Engineer: An exposed tryptophan on one of the target's strands stands out at this site. The target is methenyltetrahydrofolate cyclohydrolase from Taeniidae, and the design is a 65-residue minibinder.

Target: MAHICSGSYLRWKQCPFLIHPSCVAAACLLLLQETGPIPIGLRCLVVGRGRLVGTPVASLMLRSANATTTICHAGTRCLEEEVNRAEILVTGVGKANLVKGDWIRAGAIVIDCGIDASSGKVLGDVEFEKAVSRAAWITPVPGGVGPLTFALLMRNTLNAAKRFHHLNDKVKNGALTLYNCSYEYTIN

Starting binder: MSEEMRKIAFAAIYEAAKAVARLPFPNKEGENPDGTLSTKAKIRILRKLFPDYPEVLDEVLEELA

This is the structural model for those sequences.
């Protein structure tokens, strides 16, 4: 499901090319893979349960990174304790400095997907200045996950163009007379 | 691959490569000796993104070098 998770259905409708749930989650996994081998069962905390970032990231960390995944949200008690236990921390709330830098477990991998522009500056969810001295790896905001998400959008665009080009070849050559743009196929 | 498809792939991969080139992923203590992911790491990411276009990616990387 590709709906906007922060309770704003219109945000997805307004910016369909900038945010895609699979792109952000895939970006997180790609970044994790570049930090070195990821042991099975690492404690991964996802802060935020929105449909755009939190939920798809948590699912991917559980299913593909083999992480022990915990999801936190606005109702979470003792968020500081959860953050301090996280070996992998992914945030996607959009509230500047929600996660304090001194909460970060020494040596953690930190991926900040949050964007908060309400102050006139673009800030992430994580207090970067303090977190950077504790984390083994940390993405900044701006300039971290965003550029990689854009690269994944280009991949998806190219894949869509490939499917369209392949479909046109089949129509031109008389091999296909019906659509095939889904998980199903149609008998001709 | 058709010439039309090759041009589309080059354009998409070129823009993706420019975006990946700017990735900062600082390592421990806020110090990244080069300030960004290594060139080798960035190329690994791009090959994972575009596994079906290895020759086009090579051309893009050569153009950007």
């Amino acid at each position: 499901m590709a709906h906007i998770c922060s309770g704003s259905y219109l945000r997805w409708k307004q910016c369909p090319f900038l945010i895609h749930p699979s792109c952000v989650a895939a970006a997180c996994l790609l970044l994790l893979q570049e930090t070195g081998p990821i042991p099975i069962g690492l404690r991964c905390l996802v802060v935020g349960r929105g449909r755009l970032v939190g939920t798809p990231v948590a699912s991917l960390m559980l299913r593909s990174a083999n992480a022990t995944t915990t999801i936190c949200h606005a109702g979470t008690r003792c968020l500081e304790e959860e953050v301090n236990r996280a070996e992998i921390l992914v945030t996607g709330v959009g509230k500047a400095n929600l996660v304090k830098g001194d909460w970060i477990r020494a040596g953690a991998i930190v991926i900040d997907c949050g964007i908060d522009a309400s102050s006139g500056k673009v800030l992430g969810d994580v207090e970067f200045e303090k977190a950077v001295s504790r984390a083994a790896w940390i993405t900044p905001v701006p300039g971290g996950v965003g550029p990689l998400t854009f690269a994944l959008l280009m991949r998806n665009t190219l894949n869509a163009a490939k499917r369209f080009h392949h479909l046109n070849d089949k129509v031109k050559n008389g091999a296909l007379t019906l659509y095939n743009c889904s998980y199903e196929y149609t008998i001709n | 691959m058709s010439e039309e498809m090759r041009k589309i792939a080059f354009a998409a991969i070129y823009e993706a490569a420019k975006a990946v080139a700017r990735l900062p992923f600082p390592n421990k203590e806020g110090e990244n000796p080069d300030g960004t992911l290594s060139t080798k790491a960035k190329i690994r990411i791009l090959r994972k993104l575009f596994p079906d276009y290895p020759e086009v990616l090579d051309e893009v990387l050569e153009e950007l070098a």

Analyst: That is Trp137. Every structure and outcome here comes from computation, not from an assay. Each round's substitutions go into the baseline, the best binder so far.

Engineer: After L49F and Y53R, does predicted binding go down?

Analyst: Yes, sharply. Binder Leu49 lay against target Ala151, Leu152 and Arg155, and Tyr53 against target Leu158. The variant cannot be placed reliably, so contacts cannot explain the loss.

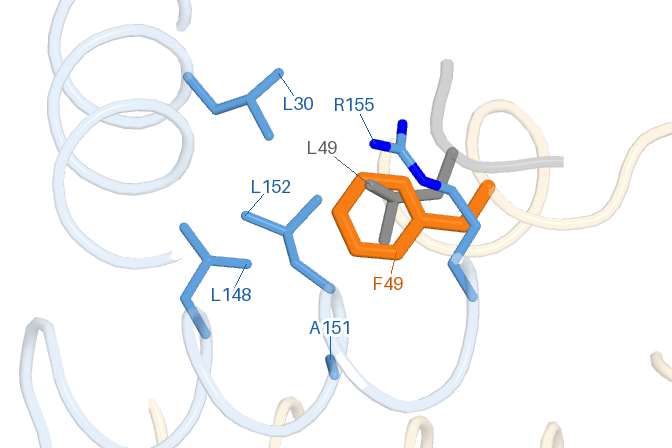
L49F near target Ala151, Leu152 and Arg155, with the old side chain gray, the new one orange and target residues blue. Dashes in these pictures mark polar contacts in a single prediction; a bond that most other predictions lack is treated as absent in the text.

Engineer: True or false: I45H changes predicted binding very little.

Analyst: False; it deteriorates greatly. Ile45, in the binder's second helix, rested on target Glu34. No dependable pose emerges, but a polar ring may fit poorly there.

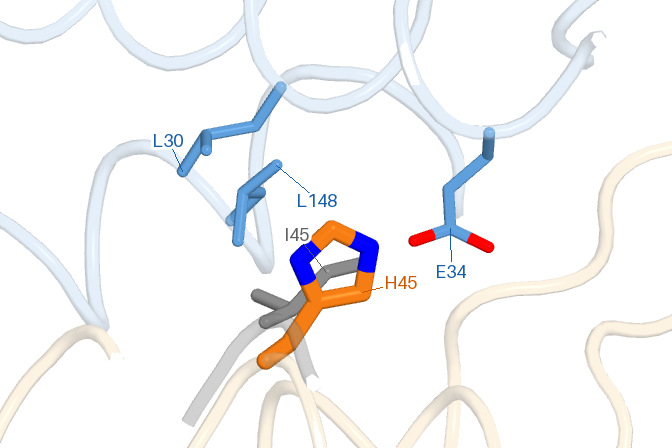
I45H near target Leu30, Glu34 and Leu148.

Engineer: Suppose F25Y and L49F are present. Is the binder predicted to be poorer?

Analyst: Yes, much poorer. The binder's loop residue Phe25 touched target Leu31, Thr35, Trp137, Ile138 and Thr139; tyrosine keeps only Trp137, perhaps because its hydroxyl resists burial. Phe49 adds target Leu30 and Leu148, but binder Lys48 loses Leu30 and its hydrogen bond to target Gln33. Either substitution could be responsible.

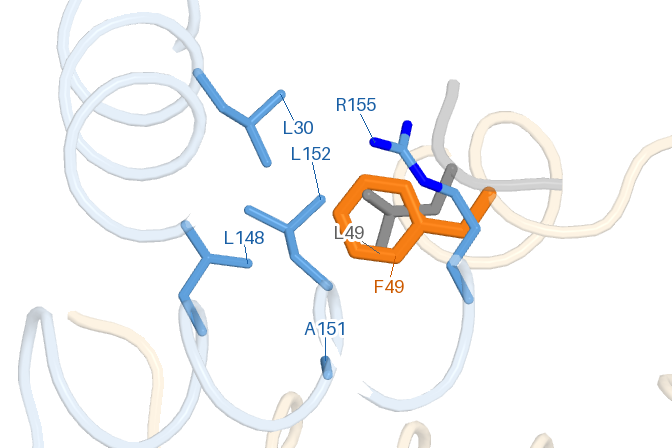
L49F near target Leu30, Leu148 and Leu152.

Engineer: I only have budget for predicted improvements. Does M5S with N27F qualify?

Analyst: It doesn't; binding goes down. Met5, in the binder's first helix, covered target Ala161, Lys162 and His165, whereas the short serine only grazes His165. Phe27 merely brushes target Trp137, where asparagine sat snugly.

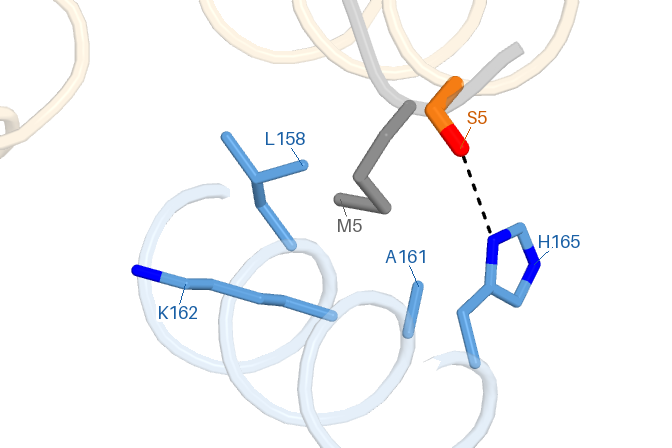
M5S near target Ala161, Lys162 and His165.

Engineer: Is F25W with R44I modelled as stronger or weaker?

Analyst: Weaker. Trp25 keeps the phenylalanine's contacts and adds target Ile109, but uncharged Ile44 cannot replace arginine's salt bridge to target Glu34. That loss is a plausible cause, though tryptophan's bulk may also matter.

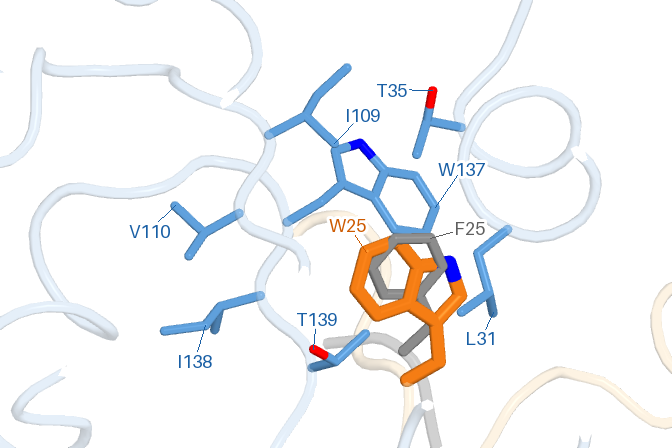
F25W near target Leu31, Ile109 and Trp137.

Engineer: Does A12L with L49I gain or lose predicted affinity?

Analyst: It gains, and becomes the baseline. Binder Ala12 scarcely reached the target helix opposite; leucine settles against its Met154, Thr157 and Leu158, probably filling a hydrophobic gap. Ile49 trades target Ala151 for Leu30, keeping Leu152 and Arg155. The credit cannot be divided.

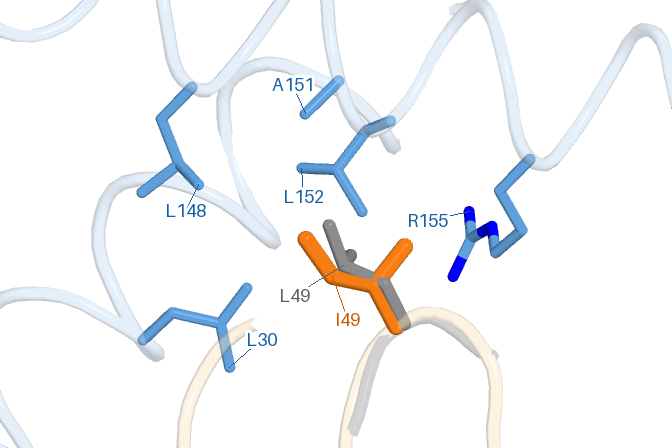
L49I near target Leu30, Ala151 and Leu152.

Engineer: After I13E and N27A, does predicted binding fall?

Analyst: Yes, and the baseline stays. Charged Glu13 largely gives up isoleucine's hydrophobic contact with target Leu158, and Ala27 hardly reaches target Trp137. Binder Pro26 also loses its backbone hydrogen bond to target Ile138.

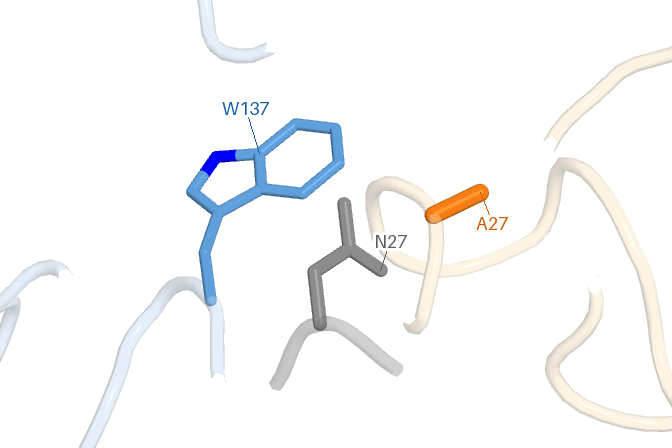
N27A near target Trp137, with the old binder laid onto the new pose.

Engineer: True or false: R22K with P26K changes predicted binding very little.

Analyst: True, so neither is kept. Binder Arg22 only skimmed target Gly143, so little is lost when lysine makes no lasting contact. Lys26 retains the backbone bond to target Ile138 while shifting its packing to target Phe128.

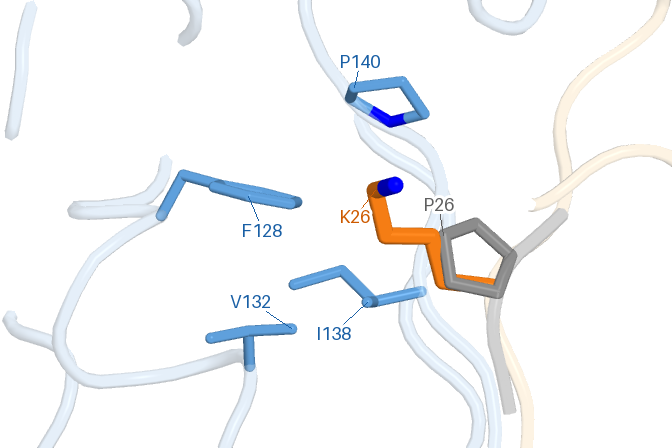
P26K near target Phe128 and Ile138.

Engineer: Suppose P26Y is present. Is the binder predicted to be poorer?

Analyst: No, better, and it is the new baseline. Tyr26 keeps that backbone bond and lies against target Phe128 and Pro140. Lysine also reached Phe128, so the advantage may come from a broad ring spanning both residues. Binder Leu37 now meets target Trp137 too.

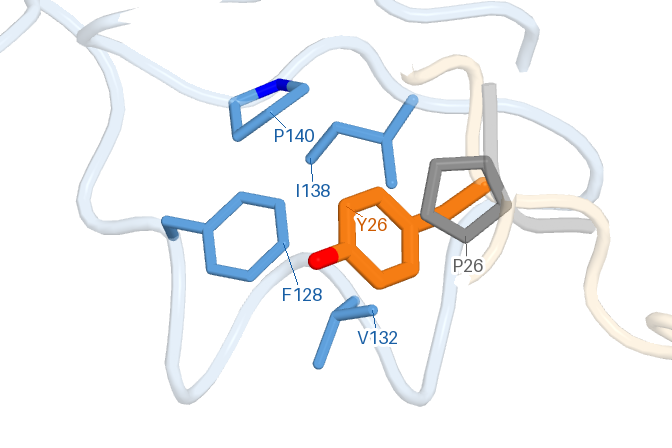
P26Y near target Phe128, Ile138 and Pro140.

Engineer: Does S2A with F25L qualify as a predicted improvement?

Analyst: It doesn't; binding drops. Ala2 lacks the hydroxyl that bonded to target His165. Leu25 holds target Leu31, Trp137 and Ile138 but loses Thr35 and Thr139, suggesting that it underfills the pocket.

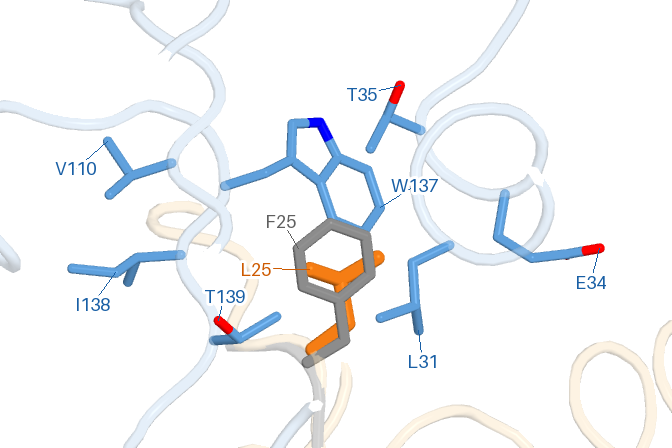
F25L near target Leu31, Thr35 and Trp137.

Engineer: Is P24K with A41G modelled as stronger or weaker?

Analyst: Stronger, and both enter the baseline. Binder Pro24 leaned on target Pro140, Gly143 and Gly144. Lysine keeps Pro140 and forms a backbone hydrogen bond with Gly143, perhaps using the amide hydrogen that proline lacks. Gly41, like alanine, only skirts target Glu34, although it could contribute indirectly.

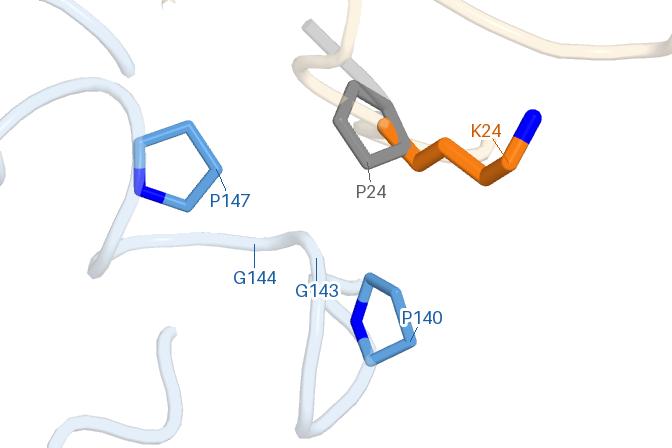
P24K near target Pro140, Gly143 and Gly144.

Engineer: Does I8L gain or lose predicted affinity?

Analyst: Neither, so isoleucine stays. In the binder's first helix, leucine meets target Leu158, which isoleucine only brushed, but that contact brings no clear benefit.

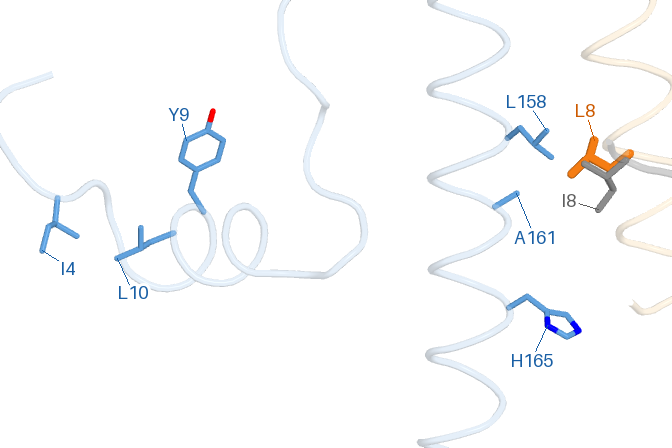
I8L near target Leu158 and Ala161.

Engineer: After I45V, does predicted binding go down?

Analyst: No, it stays level, and the baseline stands. Valine rests on target Glu34 as isoleucine did. Given the histidine result, this position seems to suit compact, nonpolar side chains.

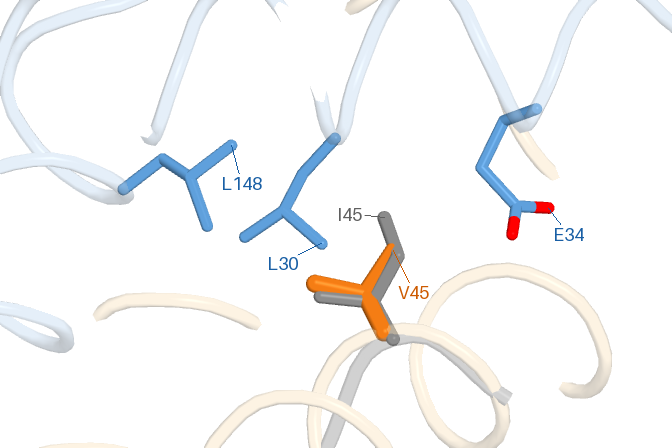
I45V near target Leu30, Glu34 and Leu148.

Engineer: True or false: F25K with R44K changes predicted binding very little.

Analyst: False; it deteriorates. Lys44 preserves the salt bridge to target Glu34, though not arginine's packing, while Lys25 holds none of the phenylalanine's contacts. Vacating that largely hydrophobic pocket is the likelier cause.

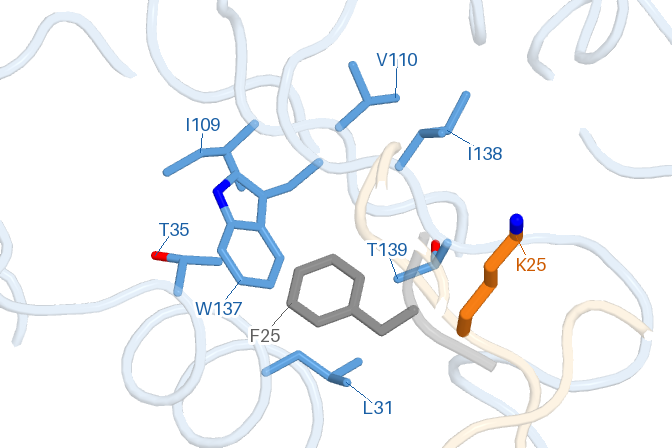
F25K near target Leu31, Trp137 and Ile138.

Engineer: Suppose K24M is present. Is the binder predicted to be poorer?

Analyst: No, about as good, so lysine remains. Methionine keeps target Pro140 and the backbone bond to Gly143, and also leans on that glycine. The backbone apparently matters more here than the charge.

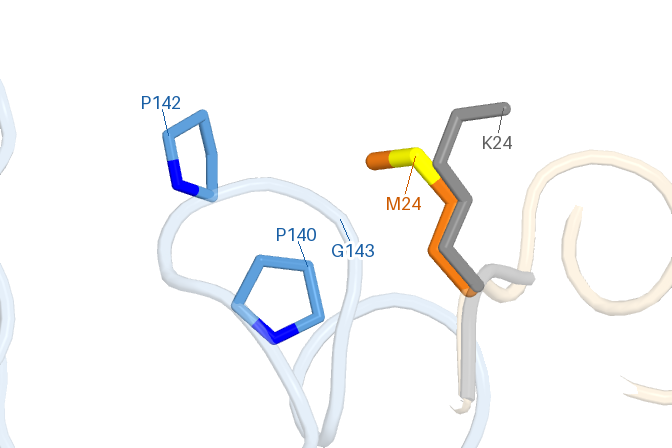
K24M near target Pro140 and Gly143.

Engineer: Does L12K with A16K qualify as a predicted improvement?

Analyst: It doesn't; binding falls steeply. Lys12 keeps target Met154 but loses Thr157 and Leu158. Lys16 adds target Phe150 to alanine's Ala151 and Met154, yet binder Met5 and Ala19 lose contacts. Long, charged side chains probably disrupt this close hydrophobic fit between helices.

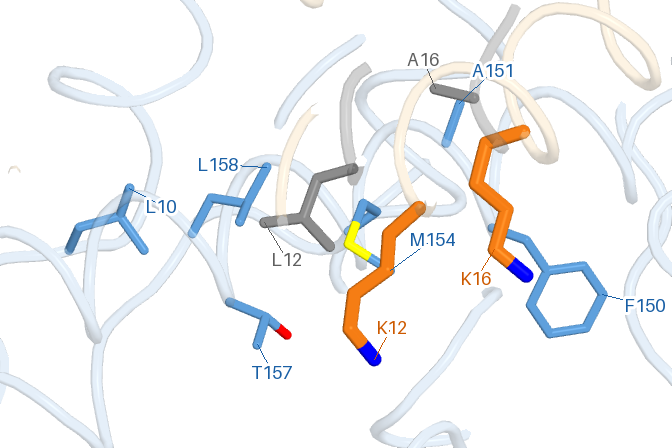
L12K and A16K near target Phe150, Met154 and Leu158.

Engineer: Which design is best overall?

Analyst: The one carrying A12L, P24K, P26Y, A41G and L49I. It is predicted to bind far better than the start, with a confidently modelled interface.

Final binder: MSEEMRKIAFALIYEAAKAVARLKFYNKEGENPDGTLSTKGKIRILRKIFPDYPEVLDEVLEELA

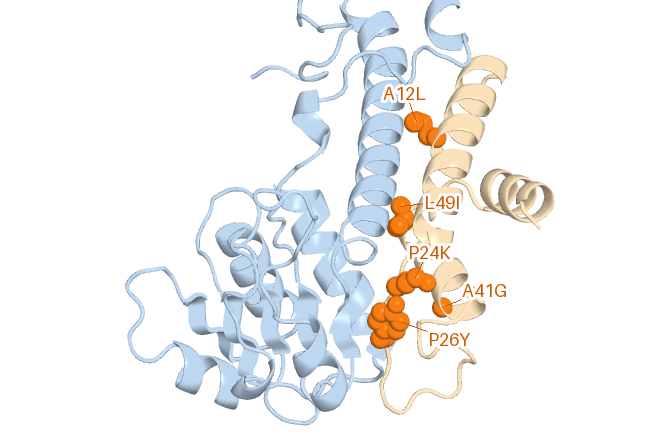
The final complex, with the target pale blue, the binder pale orange and side chains that differ from the start as orange spheres.

Engineer: What does this target want from a binder?

Analyst: Along the target helix running through Met154 and Leu158, the predictions favor nonpolar binder residues: Met5, Leu12, Ile13 and a small Ala16.

In the binder's loop, they favor Phe25 in the pocket by target Leu31 and Trp137, Tyr26 over target Phe128 and Pro140, and Asn27 beside Trp137. Position 24 takes lysine or methionine, with backbone bonds from positions 24 and 26 reaching target Gly143 and Ile138.

In the binder's second helix, they favor positive Arg44 and Lys48 facing target Glu34, isoleucine or valine at 45, and an aliphatic residue at 49.

They argue against histidine at 45. More tentatively, since these came in pairs, they argue against charges at 12, 13 and 16, phenylalanine at 49, and replacing Phe25.